Designing a nanobody against a DUF2007 domain-containing protein

The nanobody covers a surface where a helix runs alongside a beta strand on its target, a DUF2007 domain-containing protein from Bacteroidota. This patch mixes nonpolar side chains with lysines, glutamines and exposed backbone.

The target sequence is: MKGWQKVFSTDKAYHAEIVKAVLEDNNMTPVIISKRDSSLNNFGQYEVHVASDDVIRALQIIKNDIDFK

The starting nanobody is: QLQLVESGGGLVQPGGSLRLSCEASGFAVSDYDMAWYRQAPGKQRELVAFIQDSGNTNYADSVKGRFTISRDNAKNTVYLQMNSLRPEDTAIYYCAKFDLGNVSIEDDYWGKGTPVTVSS

Predicted complex (target, then binder):
């Protein structure tokens, strides 16, 4: 998507949903994109994208405020 | 074996400029997302500039228009050009090999940092 950039990538859908929820709580409009190929097993990658103006803020939140332990 | 070595820091007057360098070993900087962080005493590390493997760049609002991240693939080096420096830019600057799959800053690979002091 033009004007949107990937800020997180995971093979676990629930991790992508957690990241999305946290970014929404911080007044962003994140989008999850599945890179699943229909000819393959569903082991695809889940990506969280935000508007380009939000990338630095999103990355800071992800790296400092989220823990999946 | 991975290595990131930052250089170019020092003492500079307000309004001045510095160019920081981050020389990488063990991987190609063109293949990874790379970042500059800074940390002032008593503050959280702040992501100031980000360059994606595609070449797209992003900047913190506090440095937009003043700082430019770039890379030279032939020298395997990432740069941070810092212009119109202010006292609040005083910090240790770290280069990082950034991984969008990590949720902890500690899981990314970091250089040892290069100190920058902006003072009259």
């Amino acid at each position: 998507m033009k004007g949107w950039q990937k800020v997180f990538s995971t093979d676990k859908a629930y991790h992508a949903e957690i990241v999305k929820a946290v970014l929404e709580d911080n007044n962003m409009t994140p989008v999850i994109i599945s890179k699943r190929d229909s000819s393959l097993n569903n082991f695809g990658q889940y990506e969280v994208h935000v508007a380009s103006d939000d990338v630095i803020r999103a990355l800071q939140i992800i790296k400092n405020d989220i823990d999946f332990k | 074996q991975l290595q990131l070595v930052e250089s170019g820091g020092g003492l500079v007057q307000p309004g001045g400029s510095l160019r920081l360098s981050c020389e990488a070993s063990g991987f190609a900087v063109s293949d990874y997302d790379m970042a500059w962080y800074r940390q002032a005493p008593g503050k959280q590390r702040e992501l100031v500039a980000f360059i994606q493997d595609s070449g797209n760049t992003n900047y913190a609002d506090s440095v937009k228009g003043r700082f430019t991240i770039s890379r030279d693939n032939a020298k395997n080096t990432v740069y941070l050009q810092m212009n119109s420096l202010r006292p609040e830019d005083t910090a240790i600057y770290y280069c990082a090999k950034f991984d969008l799959g990590n949720v902890s800053i500690e899981d990314d690979y970091w250089g040892k940092g290069t100190p920058v002091t902006v003072s009259s």

Residues are numbered sequentially along each chain, without an antibody numbering scheme. All structures and binding effects here are computational predictions, not experimental measurements. Each mutant is made from, and compared with, the working design, meaning the best one so far.

What does N56S do in the nanobody's CDR2?

Result: The substitution is predicted to be neutral, and N56 stays. Both asparagine and serine only graze target Q5, so shortening this polar side chain probably gives up little.

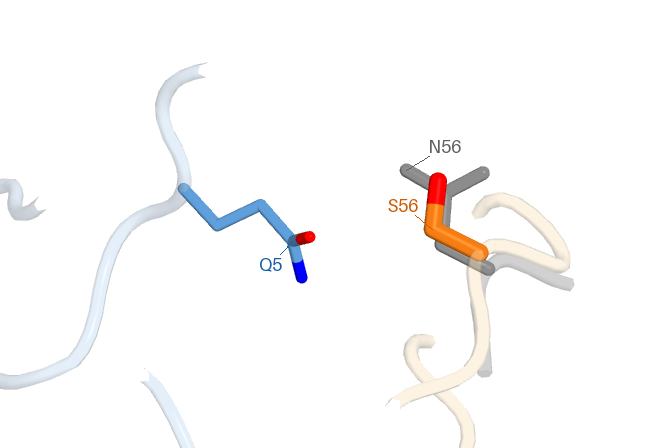
N56S near target Q5, with the old side chain in gray, the new one in orange and the target in blue. Only one of the repeated predictions is pictured each time, with dashes for its possible hydrogen bonds; the text counts only contacts that most of the models share.

How does N102S fare in CDR3?

Result: Predicted binding is improved, and this mutant becomes the working design. Either residue hydrogen-bonds to target K63 through its backbone. Elsewhere, binder Q52 gains packing against target Q5 and binder V103 against target I62, while framework Q44 leaves target N64. The smaller serine may let the loop settle more comfortably.

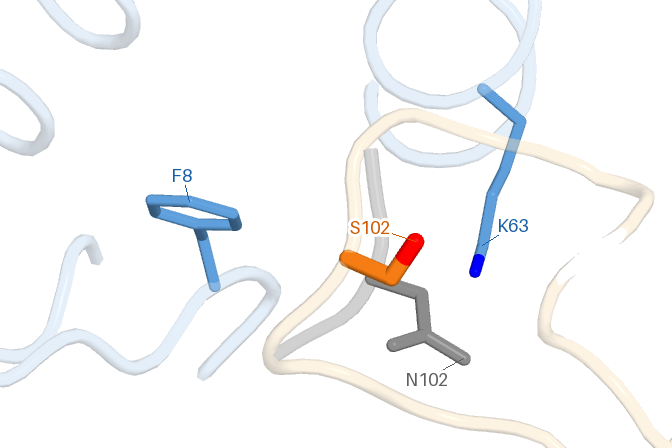
N102S with target F8 and K63.

What happens with N58Y in CDR2?

Result: The predicted effect is negative, so N58 is kept. Asparagine hydrogen-bonds to target Q5 and rests against target V55 and I56. Tyrosine touches all of these and target S52 but lacks the hydrogen bond. Binder Q52 also loses its packing with target Q5 and its bond to the target K6 backbone. Broader contact seems a poor exchange for these polar interactions.

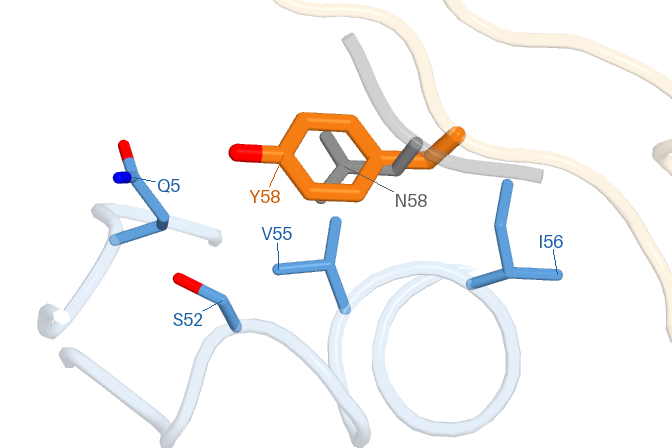
N58Y with target Q5, S52, V55 and I56.

What is the effect of G101I in CDR3?

Result: It brings a predicted loss, and glycine stays. Glycine scarcely meets target F8 and S9, whereas isoleucine lies against S9. The contacts do not explain the loss, though a side chain that branches close to the backbone might strain the loop.

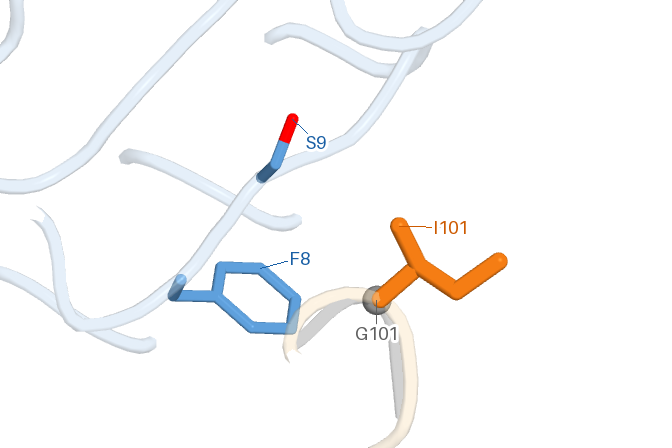
G101I beside target F8 and S9.

How does the CDR2 substitution N58P compare?

Result: Predicted binding is reduced, and the mutant is set aside. Proline still meets target V55 and I56 but cannot supply asparagine's hydrogen bond to target Q5. Despite some new packing elsewhere, binder Q52 also loses its bond to Q5, and the backbones of framework R45 and L47 lose theirs to target Q60. The rigid ring may shift how the nanobody sits.

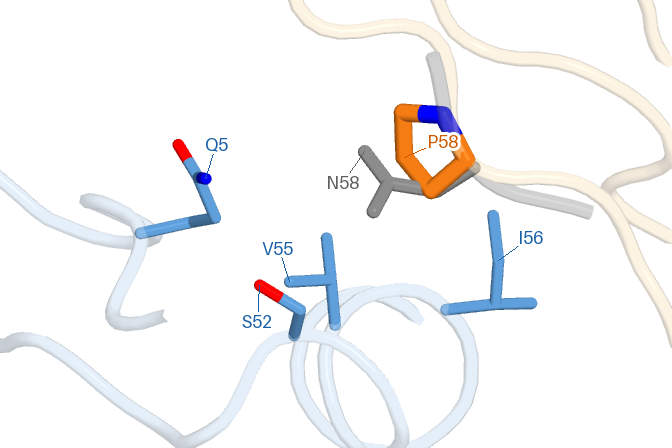
N58P with target Q5, S52, V55 and I56.

What do D99W and V103W do together in CDR3?

Result: The pair is predicted to be deleterious and is not kept. Position 99 retains its backbone hydrogen bond to target K63 but gives up a negative charge near that lysine. At 103, valine nestles against target F8, I62, I66 and F68; tryptophan keeps the phenylalanines and reaches target H15 but loses the isoleucines. Either the lost charge or a poorer nonpolar fit could be responsible.

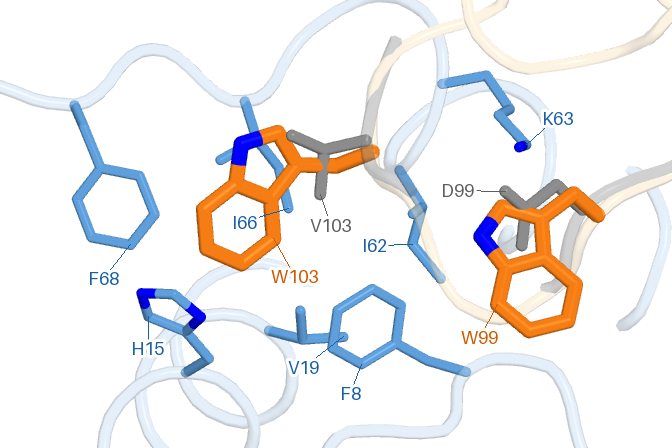
D99W and V103W with target F8, H15, I62, K63, I66 and F68.

What follows from combining F50Y in CDR2 with F98P in CDR3?

Result: There is a predicted gain, and both substitutions enter the working design. Tyrosine 50 lies against target L59 as phenylalanine does. Proline 98 makes no lasting target contact, giving up phenylalanine's packing with target L59 and K63. Binder I105 now meets K63 and binder L47 rests on target Q60, while hydrogen bonds from binder R45 to Q60 and from binder Q52 to target K6 disappear. Proline may favor a useful loop shape, or tyrosine's hydroxyl may suit a partly exposed site, but neither substitution is tested alone.

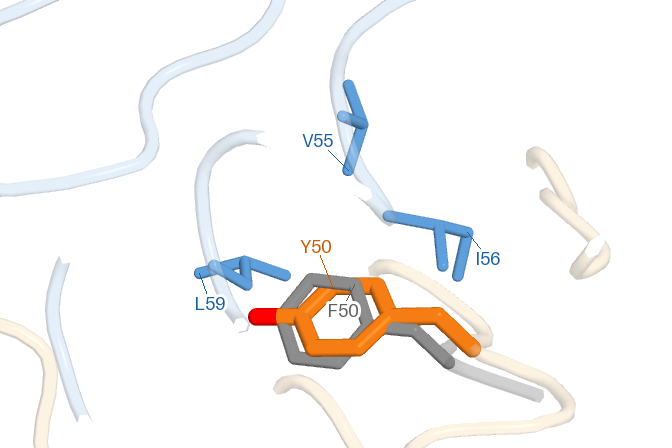
F50Y with target V55, I56 and L59.

What does N58A do in CDR2?

Result: This mutant shows a predicted loss, and N58 remains. Alanine preserves contact with target V55 and I56 but drops the hydrogen bonds that asparagine now makes to target Q5 and the target S52 backbone. Although binder Q52 regains its bond to target K6, the result suggests that nonpolar contact cannot replace the amide at 58.

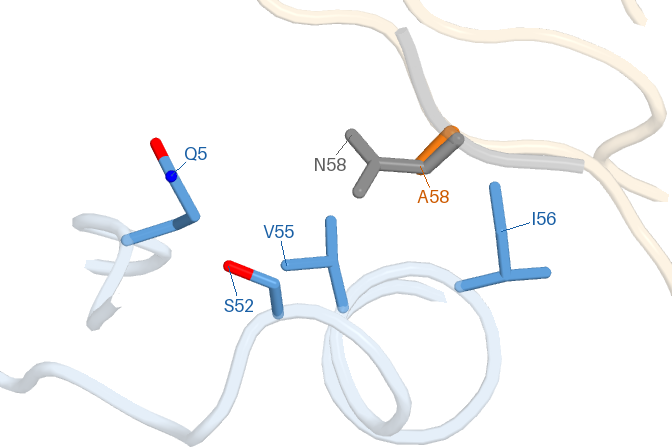
N58A with target Q5, S52, V55 and I56.

How do Y50I in CDR2 and D99W in CDR3 fare together?

Result: Predicted binding is greatly reduced, so neither is kept. Tyrosine 50 sits against target L59, whereas isoleucine only skims target V55, I56 and L59, and binder N58 loses its bond to target Q5. Position 99 keeps its backbone bond to target K63. The aromatic ring may be needed to reach the helix, but D99W, also present in an earlier unfavorable pair, could contribute.

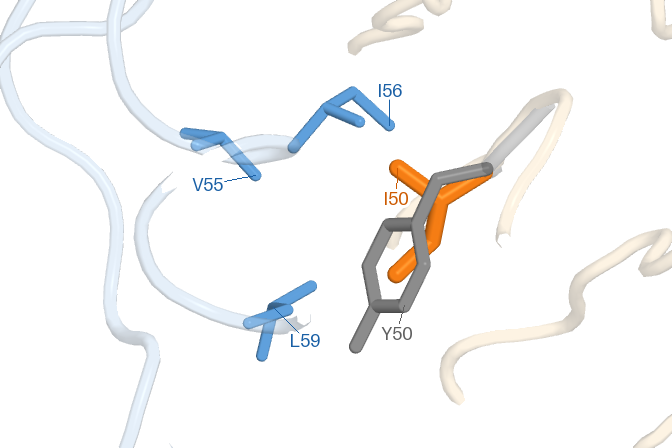
Y50I with target V55, I56 and L59.

What happens when CDR3 carries both G101V and S102W?

Result: The predicted effect is strongly negative, and the working design stands. In that design, glycine 101 lightly brushes target F8 and S9, and the backbone of serine 102 bonds to target K63. The mutant cannot be placed reliably on the target, so its contacts offer no explanation. Crowding from adjacent larger residues is one possibility.

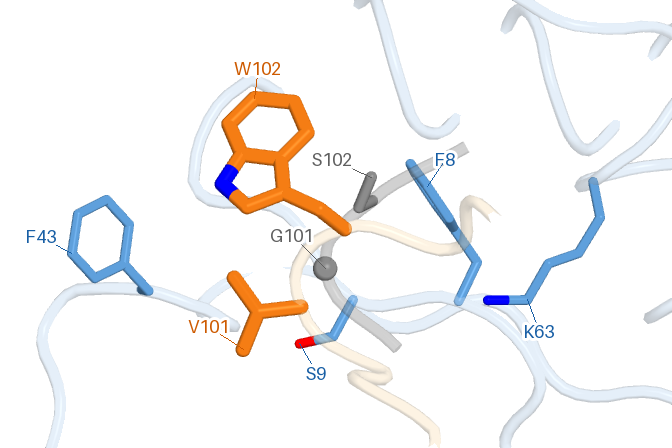
G101V and S102W with target F8, S9, F43 and K63.

What about L100H with G101A, also in CDR3?

Result: A large predicted loss rules out this pair. Leucine 100 packs against target K6 and V7 and pairs backbone to backbone with target S9. Histidine keeps the pairing and the V7 contact and adds a bond to the V7 backbone, but loses K6. Alanine 101, like glycine, hardly touches target F8 and S9. Losing leucine's nonpolar fit or glycine's flexibility could matter, and this mutant cannot separate them.

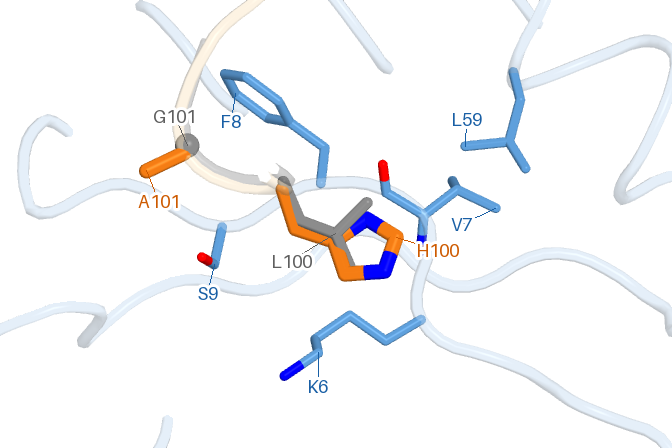
L100H and G101A with target K6, V7, F8, S9 and L59.

What is the effect of Y59A in CDR2 with L100D in CDR3?

Result: The combination is predicted to be strongly deleterious and is dropped. Aspartate 100 forms a salt bridge with target K6 but loses leucine's packing along the strand and its backbone bond to target S9. Binder position 59 has only glancing contact with target I56 before and after. The contacts suggest that a charge pair poorly replaces leucine's fit, although removing the tyrosine could also affect the nanobody's own structure.

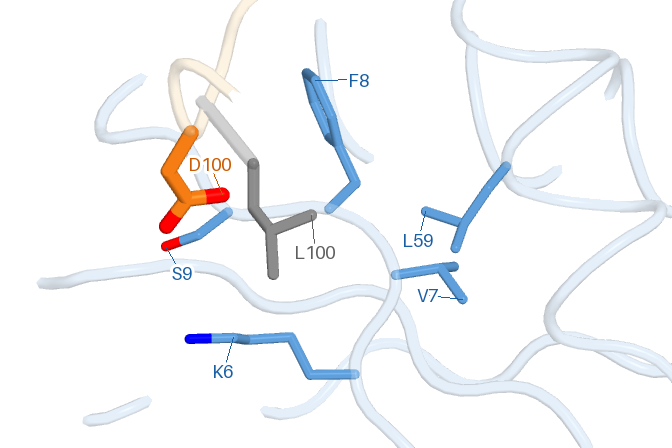
L100D with target K6, V7, F8, S9 and L59.

How does S102Y fare in CDR3?

Result: Predicted binding is sharply reduced, and serine stays. The backbone bond to target K63 survives, and the ring adds no steady contact. In the framework, Q44 regains contact with target N64 and R45 with target Q60, while L47 loses its packing on Q60. These shifts do not readily explain so large a loss; the loop may have little room for a ring here.

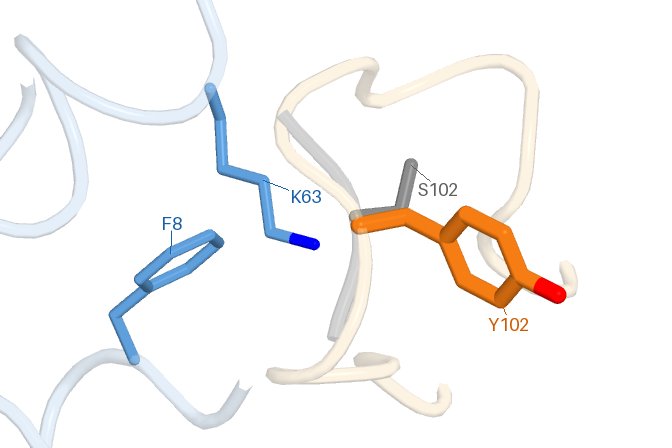
S102Y with target F8 and K63.

What does S102W do on its own?

Result: It produces a large predicted loss and is not kept. Tryptophan loses serine's backbone bond to target K63 and only grazes target S9, while binder I105 also parts from K63. Since serine outperforms asparagine and both aromatics, this CDR3 position appears to favor a small residue. S102W could therefore be enough to account for the loss when it is paired with G101V.

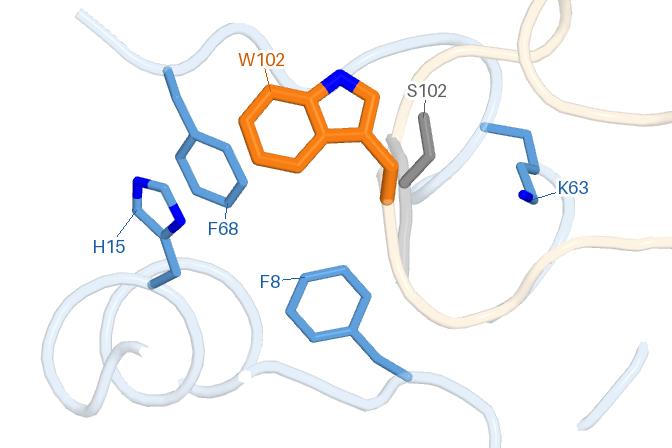
S102W with target F8, H15, K63 and F68.

What happens with G101H in CDR3?

Result: Predicted binding is essentially unchanged, so the working design keeps glycine. Histidine rests against target S9, which glycine hardly reaches. Isoleucine makes that contact too yet fares worse than glycine, suggesting that shape or polarity matters more here than size alone.

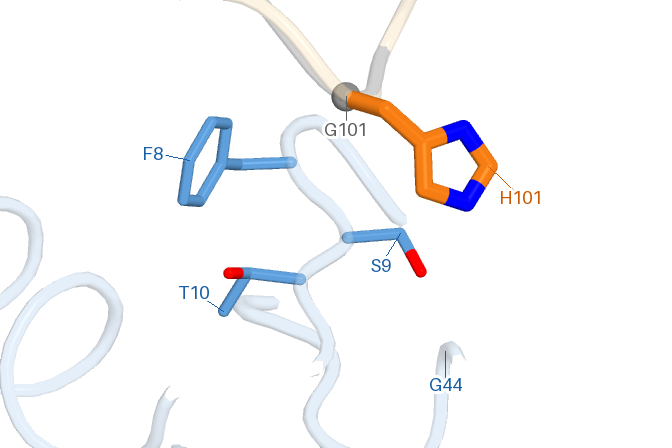
G101H with target F8, S9, T10 and G44.

How does Q52Y fare in CDR2?

Result: The substitution is predicted to be beneficial and joins the working design. Glutamine touches and hydrogen-bonds to target Q5. Tyrosine spans target Q5 and V55 and bonds to the target K6 backbone. Binder N56 now bonds to Q5 as binder N58 releases it, and framework R45 regains its bond to target Q60 as L47 loses packing there. Tyrosine plausibly suits this junction because its ring reaches the helix while its hydroxyl engages the strand.

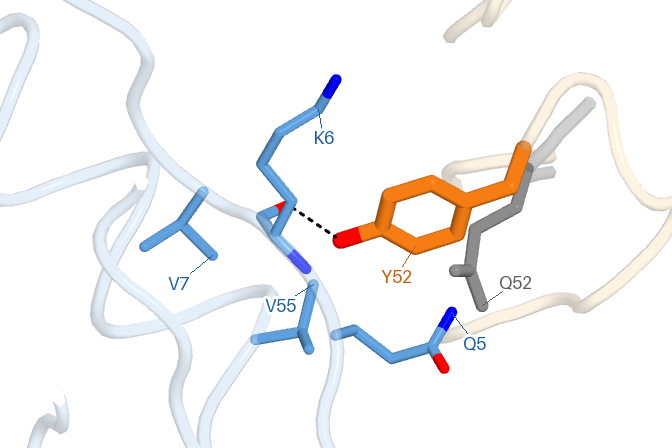
Q52Y with target Q5, K6, V7 and V55.

What do Y52F and N58H do together in CDR2?

Result: Their predicted effect is negative, and neither is kept. Phenylalanine 52 preserves packing with target Q5 and V55 but, lacking the hydroxyl, loses the bond to the target K6 backbone. Histidine 58 touches target S52, V55 and I56 without asparagine's bond to the S52 backbone. Either missing hydrogen bond could underlie the loss.

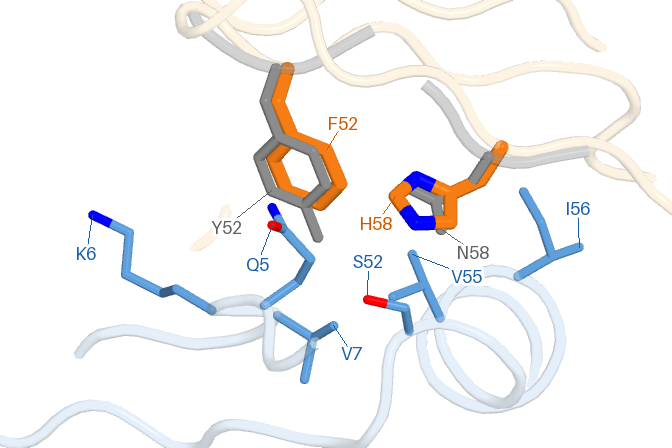
Y52F and N58H with target Q5, K6, V7, S52, V55 and I56.

The best design overall carries F50Y, Q52Y, F98P and N102S. Its predicted binding is greatly improved over the start, and its interface is modelled with confidence.

Its sequence is: QLQLVESGGGLVQPGGSLRLSCEASGFAVSDYDMAWYRQAPGKQRELVAYIYDSGNTNYADSVKGRFTISRDNAKNTVYLQMNSLRPEDTAIYYCAKPDLGSVSIEDDYWGKGTPVTVSS

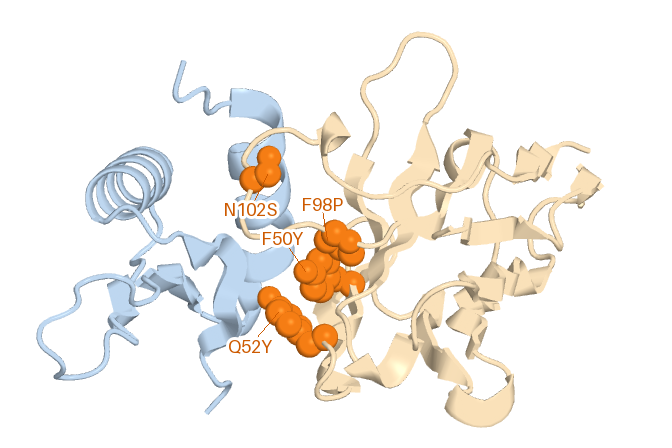
The final complex, with the target in pale blue, the nanobody in pale orange and side chains that differ from the start as orange spheres.

The predictions favor a binder that joins nonpolar packing to hydrogen bonds with the target's backbone. Along the helix, binder L47 covers target I56 and L59, an aromatic residue at binder 50 meets L59, and the framework backbone bonds to target Q60. Tyrosine at binder 52 links helix and strand, while asparagine at binder 58 offers a compact amide that no tested replacement matches.

In CDR3, the favored design keeps leucine at 100 against the target strand and valine at 103 among target F8, I62, I66 and F68. Proline at 98 is supported only together with Y50. A small serine is preferred at 102, where its backbone joins that of binder D99, the packing of binder I105 and a salt bridge from binder D108 around target K63.

The predictions argue against large aromatics at binder 102, isoleucine at 101 and replacing N58. Less certainly, because the evidence comes from paired substitutions, they disfavor polar or charged residues at 100, tryptophan at 99 or 103, and losing the ring at 50 or the hydroxyl at 52.